# Shaping a Minibinder Against FlgN

A phenylalanine sits in a short loop between helices of FlgN, a flagellar protein from an Ignavibacteria bacterium. Around it lies a largely hydrophobic surface, bordered by charged side chains, which a 70-residue helical minibinder was modelled to cover.

Target sequence: MEIKELTASLVNQKNNLTSLLNAALQKQKALVNFDYAGLEDSITREEKAIAFITEGEKGRIKILSELYSRYSISNRTFKLSEFLENTRGLLDAKSQKQIAVTEKELKELITRVSMVNQQNKFLIENSRAFIKETVSRILNARRSLLDKKV

Starting binder: SKFTKEEIKKGVKNQKEFIEKAFGEDFEKLSPEEKKKVAKEFLKNQIELAKKAGLKEFAELLEEMLKELE

A model of the two together, with the target as the first chain:
Amino acid sequence: MEIKELTASLVNQKNNLTSLLNAALQKQKALVNFDYAGLEDSITREEKAIAFITEGEKGRIKILSELYSRYSISNRTFKLSEFLENTRGLLDAKSQKQIAVTEKELKELITRVSMVNQQNKFLIENSRAFIKETVSRILNARRSLLDKKV
Amino acid sequence: SKFTKEEIKKGVKNQKEFIEKAFGEDFEKLSPEEKKKVAKEFLKNQIELAKKAGLKEFAELLEEMLKELE
């Protein structure tokens, strides 16, 4: 039962990280398409996903603490790899494999989120002067056309 | 985790500053076609910058996004 609680908490965190990744990808599309409403929506979704991840992490740590106590394991971290090593031969092989696979998927999701966030930061940081100059150039060309007609 | 409350607030502030500078009064004066031109020119510039920064996969992604605008 307690192992199933750990597994459920990891799946929940996987879902929360997937929501964060989707929000980061939505933000990227909004940035390149100058979609103001999409950008604001993606920021709201990002904030919500981060709140869920934070609460899910608290839940995961609590469950691991209870399992460490149950198996009389002295812990220094709340790392899943350390838990799996310390419970080798104590868990059924199916549960141990499922936790290991889910840990790998979580790490891959974190890497993907970090990469997309870095890309989005790049877009934001390298845009200010260019956008200002481009908008100004287009408006000046419009004004020049109006002056010729008048 | 990398996503503390302070990091969230800082990220939100940076994105609000982008909005204020990208979507100011001058941008809102543009026609839909002029806004699309800004988006295309922005992508072309970002592709160049990504290539110069050695971000080849990101540059390829941006090139795909540029084709979708056309």
């Amino acid at each position: 039962m307690e192992i199933k609680e750990l597994t459920a908490s990891l799946v929940n965190q996987k879902n929360n990280l997937t929501s964060l990744l989707n929000a980061a990808l939505q933000k990227q599309k909004a940035l390149v398409n100058f979609d103001y409403a999409g950008l604001e929506d993606s920021i709201t979704r990002e904030e919500k996903a981060i709140a869920f991840i934070t609460e899910g992490e608290k839940g995961r740590i609590k469950i691991l603490s209870e399992l460490y106590s149950r198996y009389s394991i002295s812990n220094r971290t709340f790392k899943l790899s350390e838990f799996l090593e310390n419970t080798r031969g104590l868990l059924d092989a199916k549960s141990q494999k499922q936790i290991a696979v889910t840990e790998k998927e979580l790490k891959e999701l974190i890497t993907r989120v970090s990469m997309v966030n870095q890309q989005n930061k790049f877009l934001i940081e390298n845009s200010r002067a260019f956008i200002k100059e481009t908008v100004s150039r287009i408006l000046n060309a419009r004004r020049s056309l109006l002056d010729k007609k008048v | 985790s990398k996503f503390t409350k302070e990091e969230i607030k800082k990220g939100v502030k940076n994105q609000k500053e982008f909005i204020e500078k990208a979507f100011g009064e001058d941008f809102e004066k543009l026609s839909p076609e002029e806004k699309k031109k800004v988006a295309k020119e922005f992508l072309k510039n970002q592709i160049e910058l990504a290539k110069k920064a050695g971000l080849k996969e990101f540059a390829e992604l941006l090139e795909e996004m540029l084709k979708e605008l056309e």

All structures were computed, and every statement about binding is a prediction drawn from a modelled interface, not a measurement.

The loop phenylalanine, target Phe34, initially met binder Phe23, Phe27, Val38 and Phe42. Each step mutated the binder and compared the result with the working design, the best one so far.

## Step 1: Glu34 to Gln and Met65 to Tyr

After Glu34 to Gln and Met65 to Tyr, the binder was predicted to hold the target more tightly than the starting design did. In helix 4, Tyr65 kept methionine's contacts with target Gln28 and Val32, hydrogen-bonded to Gln28 and reached Lys29, which also gained a salt bridge with binder Glu68. In helix 3, Gln34 stayed against target Ile138 but gave up the salt bridge to Arg142. Tyrosine plausibly suited this partly polar patch, although neither mutation was tested alone. Both were carried forward.

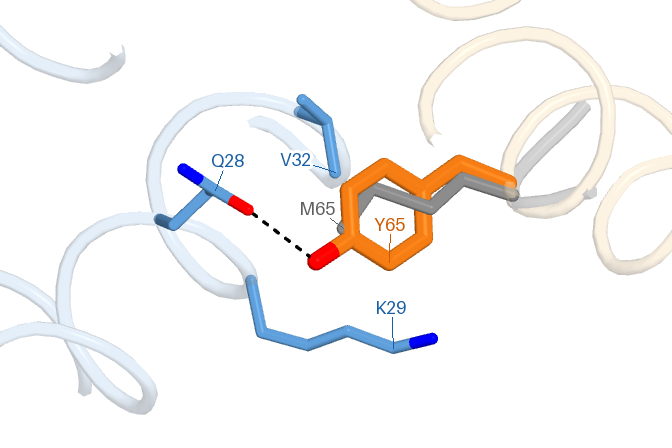
Met65 to Tyr beside target Gln28, Lys29 and Val32, with the old side chain gray, the new one orange and target residues blue. Here and below, any dashes link polar atoms that lie close in one sampled model; the text goes by what most predictions agree on, which may be fewer bonds.

## Step 2: Gln15 to Asp

The predicted affinity with Gln15 to Asp improved. In helix 1, a hydrogen bond to target Lys27 became a salt bridge, and contact shifted from target Ile124 to Ile43. Binder Glu17 also regained a salt bridge with target Arg128. Charge pairing apparently outweighed repulsion from nearby target Glu46, and Asp15 joined the working design.

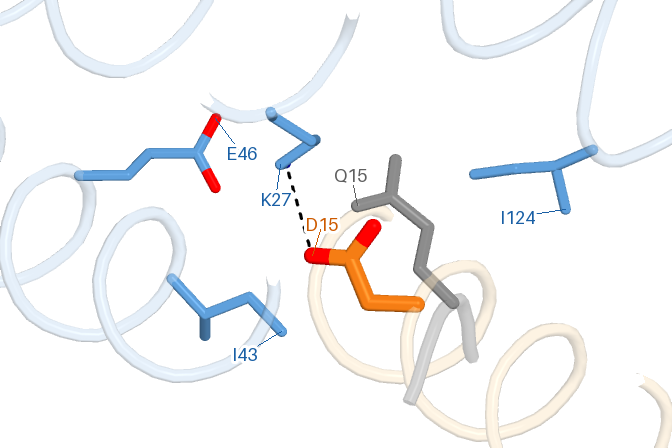
Gln15 to Asp with target Lys27, Ile43, Glu46 and Ile124.

## Step 3: Ile19 to Leu and Leu43 to Phe

According to the structural model, Ile19 to Leu with Leu43 to Phe greatly decreased binding. Position 19, in helix 1, still met target Tyr36 and Leu39, and position 43, in helix 3, still met Val32. These unchanged partners did not explain the loss, and the pair was dropped.

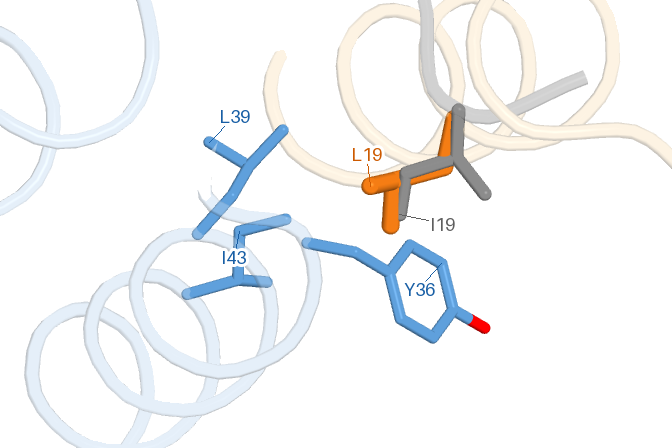
Ile19 to Leu with target Tyr36, Leu39 and Ile43.

## Step 4: Lys29 to Asp

As far as predicted binding went, Lys29 to Asp was detrimental. The helix 2 lysine had only grazed target Leu139, while the shorter aspartate found no lasting partner. The salt bridge from binder Glu17 to target Arg128 also disappeared. Lysine stayed, though its faint contact offered little explanation.

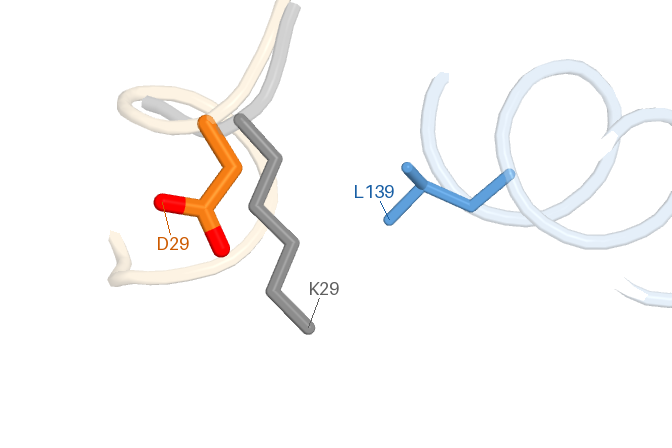
Lys29 to Asp near target Leu139.

## Step 5: Phe27 to Trp

After Phe27 to Trp, the modelled binder held on about as tightly as the working design. The larger ring in helix 2 kept target Phe34 but lost Val135, while small gains and losses occurred elsewhere. Extra aromatic bulk seemed tolerated but unrewarded, and phenylalanine remained.

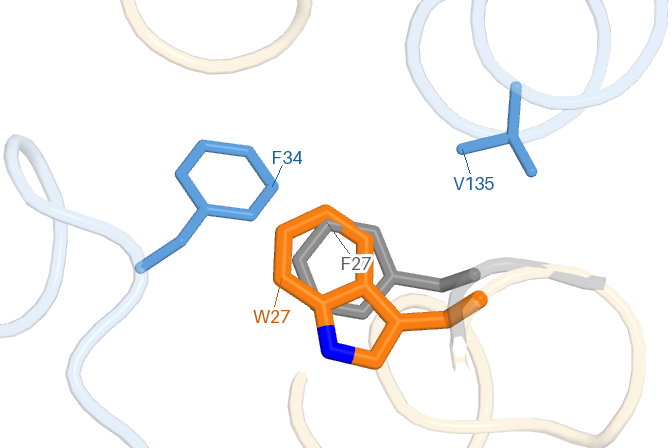
Phe27 to Trp with target Phe34 and Val135.

## Step 6: Phe58 to Leu

With Phe58 to Leu, the predicted affinity was compromised. The helix 4 phenylalanine had spanned target Gln119, Phe122 and Leu123, whereas leucine missed Leu123. The smaller side chain probably covered this patch less completely, and it was discarded.

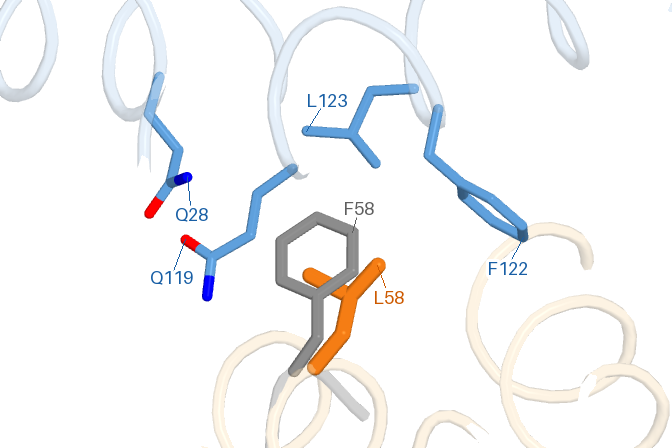
Phe58 to Leu with target Gln28, Gln119, Phe122 and Leu123.

## Step 7: Lys21 to Arg and Leu49 to Asn

In the structural model, Lys21 to Arg with Leu49 to Asn increased binding. In helix 1, Arg21 lay against target Arg128 despite their like charges, as lysine had. In helix 3, Asn49 kept target Phe122 and lost Asn126. Elsewhere, binder Gln46 gained a hydrogen bond to the backbone of target Leu123, and binder Phe42 exchanged Leu123 for Val32. The benefit may have come from such resettling, but could not be assigned to either mutation. Both entered the working design.

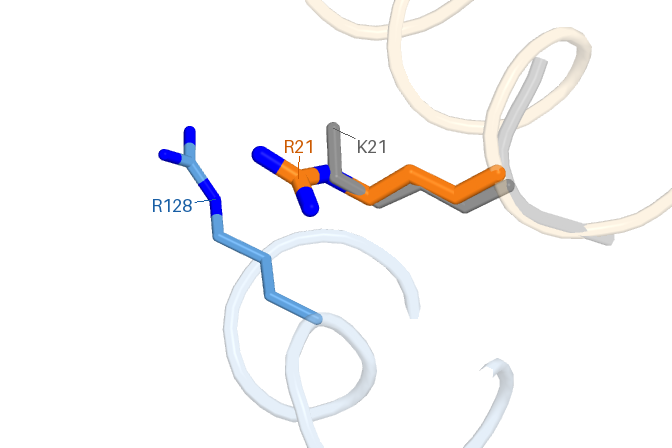
Lys21 to Arg beside target Arg128.

## Step 8: Ala50 to Leu and Glu68 to Lys

For predicted binding, Ala50 to Leu with Glu68 to Lys was strongly detrimental. Leu50, in helix 3, touched target Phe122 just as alanine had. Lys68, in helix 4, lost the salt bridge to target Lys29. Charge reversal, crowding at Phe122 or both may have been responsible, and neither mutation was kept.

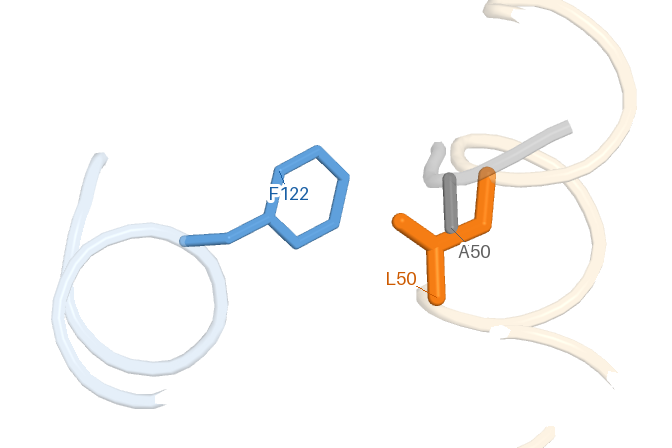
Ala50 to Leu beside target Phe122.

## Step 9: Phe3 to Leu and Phe23 to Ile

After Phe3 to Leu and Phe23 to Ile, the binder was expected to hold on more loosely than the working design. Both positions lay in loops. Leu3 lost phenylalanine's contacts with target Leu20 and Ile53, and Ile23 kept Phe34 but lost Tyr36. Reduced hydrophobic coverage was a likely cause, and both rings stayed.

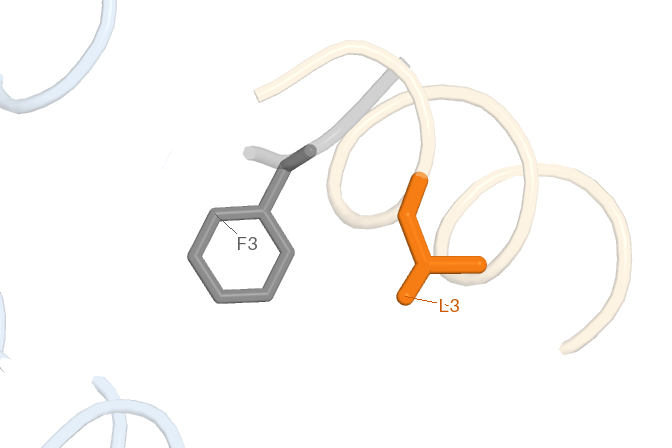
Phe3 to Leu, with the old binder laid onto the new pose and no target residue close enough to draw.

## Step 10: Phe3 to His and Glu68 to Leu

The computed affinity with Phe3 to His and Glu68 to Leu was compromised. The more polar His3 did not hold target Leu20 or Ile53, and uncharged Leu68 could not pair with target Lys29. Either loss might have mattered, and the pair was set aside.

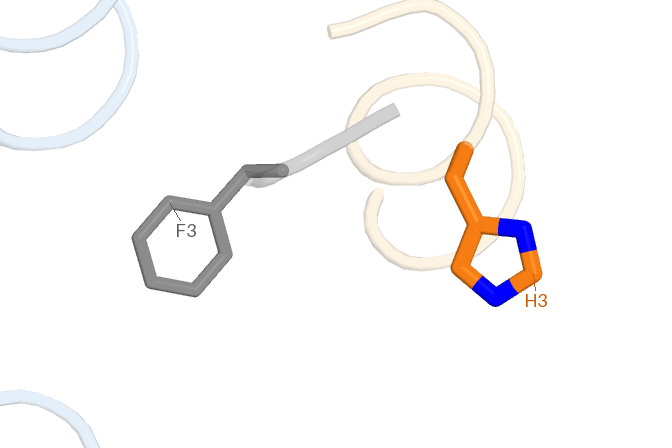
Phe3 to His, with the old binder overlaid on the new pose and no target residue near enough to show.

## Step 11: Ile19 to Met and Ala39 to Gln

According to the model, Ile19 to Met with Ala39 to Gln decreased binding. Met19 kept target Leu39 but lost Tyr36. In helix 3, where alanine had simply touched target Asn33, Gln39 hydrogen-bonded to Asn33 and the Val32 backbone and reached Phe34. The new bonds did not yield a net gain, and neither mutation was retained.

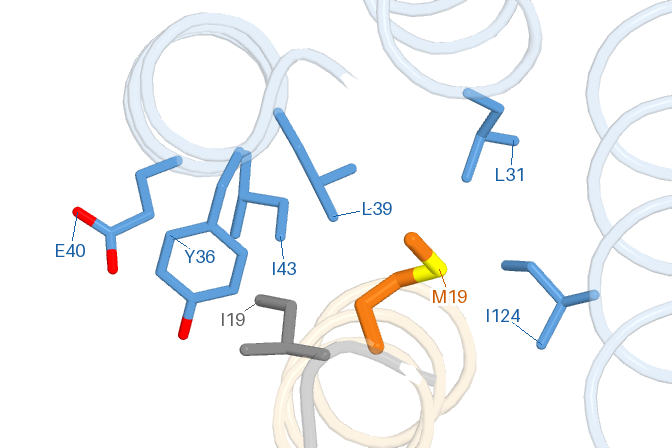
Ile19 to Met with target Leu31, Tyr36, Leu39, Glu40, Ile43 and Ile124.

## Step 12: Phe42 to Gln and Glu68 to Ser

As far as modelled binding went, Phe42 to Gln with Glu68 to Ser was detrimental. In helix 3, Phe42 had nestled among target Val32, Phe34, Ser127, Phe130 and Ile131. Glutamine lost only Val32, but placed an amide in mostly nonpolar surroundings, probably a poor match. Ser68 lost the salt bridge to target Lys29. Both were dropped.

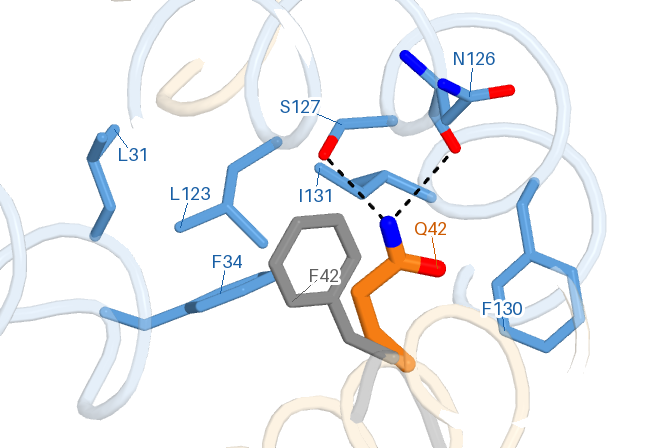
Phe42 to Gln among target residues including Phe34, Ser127, Phe130 and Ile131.

## Step 13: Ala39 to Lys

After Ala39 to Lys, the predicted grip was looser than that of the working design. Lysine added a hydrogen bond to the target Asn33 backbone and touched Phe34, but binder Phe42 lost target Val32 and binder Leu62 lost target Leu123. As with glutamine, a longer side chain may have disturbed packing elsewhere. Alanine remained.

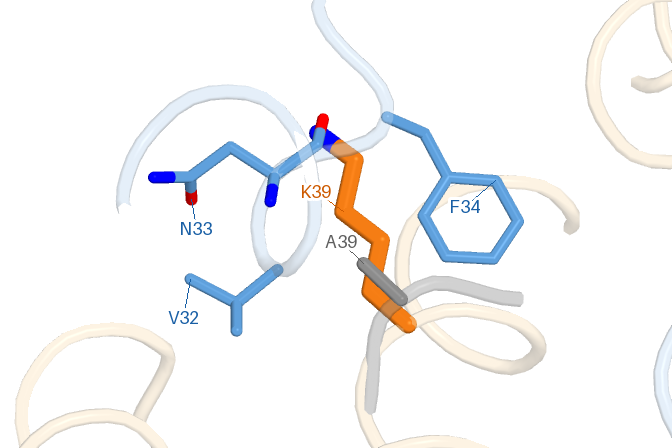
Ala39 to Lys with target Val32, Asn33 and Phe34.

## Step 14: Phe42 to Ala and Glu68 to Arg

With Phe42 to Ala and Glu68 to Arg, the expected affinity was compromised. Ala42 retained target Phe34 and Phe130 but lost Val32, Ser127 and Ile131, presumably leaving a gap. Arg68 could not replace the salt bridge to target Lys29. The two effects were inseparable, and the working design stood.

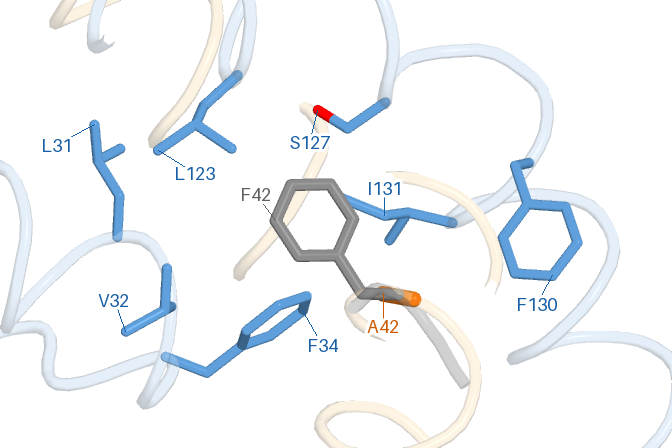
Phe42 to Ala among target residues including Val32, Phe34, Phe130 and Ile131.

## Step 15: Phe27 to Val

The structural model indicated that Phe27 to Val decreased binding. Valine lost target Phe34 and only brushed Ile131 and Val135, while binder Ala22 also left Phe34. Since tryptophan had been tolerated, this position seemed to need enough bulk to reach that ring. Valine was discarded.

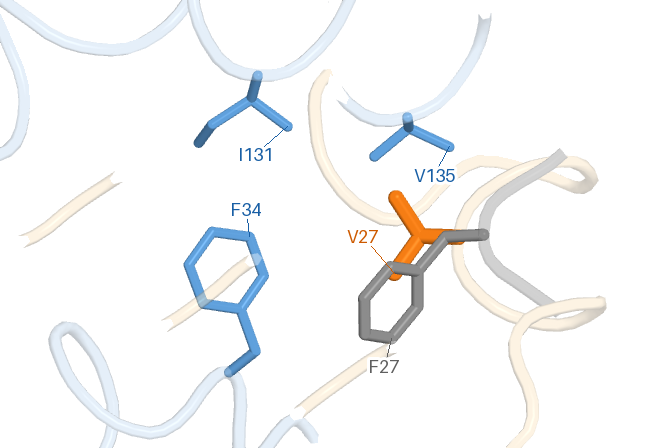
Phe27 to Val with target Phe34, Ile131 and Val135.

## Step 16: Phe23 to Leu and Ala50 to Thr

For predicted binding, Phe23 to Leu with Ala50 to Thr was strongly detrimental. Leu23 still met target Phe34 and Tyr36, and Thr50 still met Phe122. Binder Phe18, Arg21 and Ala22 lost contacts, hinting at a shift of helix 1, but the mutated residues' own partners did not explain so large a decline. Neither was kept.

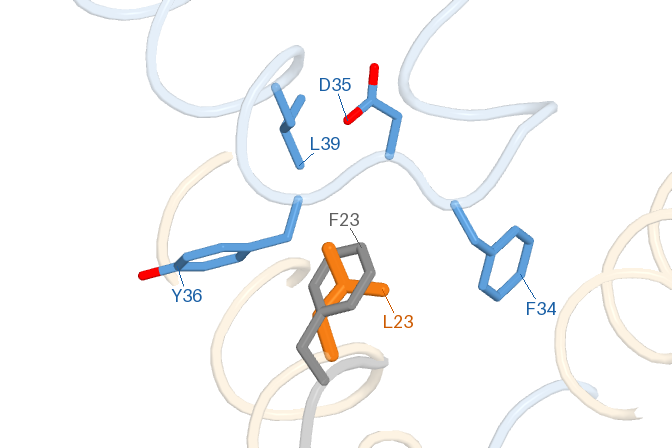
Phe23 to Leu with target Phe34, Asp35, Tyr36 and Leu39.

## Step 17: Phe23 to Arg and Phe42 to Met

After Phe23 to Arg and Phe42 to Met, the binder was predicted to hold on far more loosely than the working design. Arg23 stayed against target Tyr36, hydrogen-bonding to it through the binder backbone, but left Phe34. Met42 kept Phe34, Ser127 and Ile131 while losing Val32 and Phe130. Removing both rings probably undermined the aromatic cluster, and the pair was dropped.

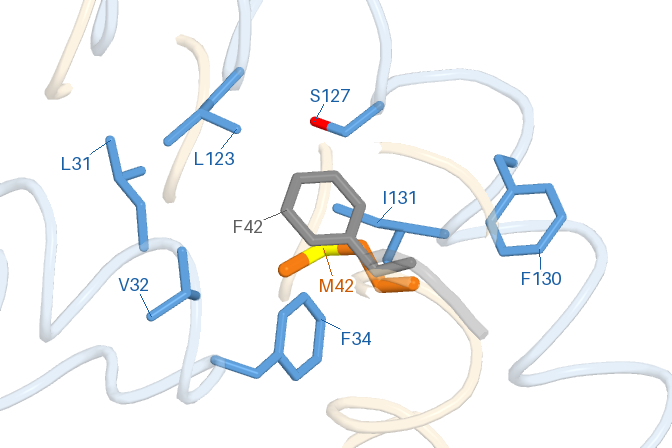
Phe42 to Met among target residues including Val32, Phe34, Phe130 and Ile131.

## Step 18: Gln46 to Met and Tyr65 to Trp

The modelled affinity with Gln46 to Met and Tyr65 to Trp was compromised. In helix 3, Met46 touched target Leu123 and Asn126 but lost the hydrogen bond to the Leu123 backbone. Trp65 kept target Lys29 and Val32 but lost the bond to Gln28, and binder Glu68 lost its salt bridge. These polar losses plausibly explained the decline, and neither mutation was kept.

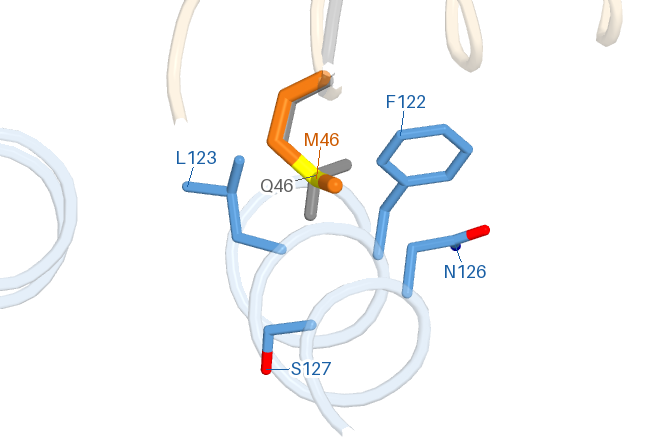
Gln46 to Met with target Phe122, Leu123, Asn126 and Ser127.

## The final design

The best design overall came from step 7 and carried Gln15 to Asp, Lys21 to Arg, Glu34 to Gln, Leu49 to Asn and Met65 to Tyr. It was predicted to bind far better than the starting design, with a confidently modelled interface.

Final binder: SKFTKEEIKKGVKNDKEFIERAFGEDFEKLSPEQKKKVAKEFLKNQIENAKKAGLKEFAELLEEYLKELE

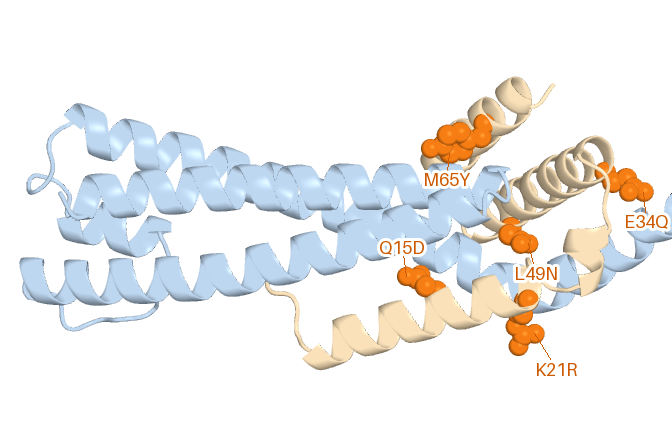
The final complex, with the target pale blue, the binder pale orange and side chains that differ from the start as orange spheres.

## What the predictions favored

The predictions favored large hydrophobic side chains around target Phe34: phenylalanine at binder positions 23 and 42, and phenylalanine or tryptophan at 27. Binder Phe18 and Ile19 extended this core over target Leu39, Phe58 covered Phe122 and Leu123, and Phe3 reached Leu20 and Ile53. Evidence was clearest at 27 and 58, which were mutated alone. Phe18 was never varied.

At the polar margins, they favored binder Asp15 opposite target Lys27. With less certainty, they also favored Glu68 opposite target Lys29, and hydrogen bonds from binder Tyr65 and Gln46 to target Gln28 and the Leu123 backbone.

They argued against shrinking the aromatic side chains, placing aspartate at binder position 29, or enlarging Ala39 and possibly Ala50. Extra hydrogen bonds did not guarantee better predicted binding, and unchanged partners did not make a mutation safe.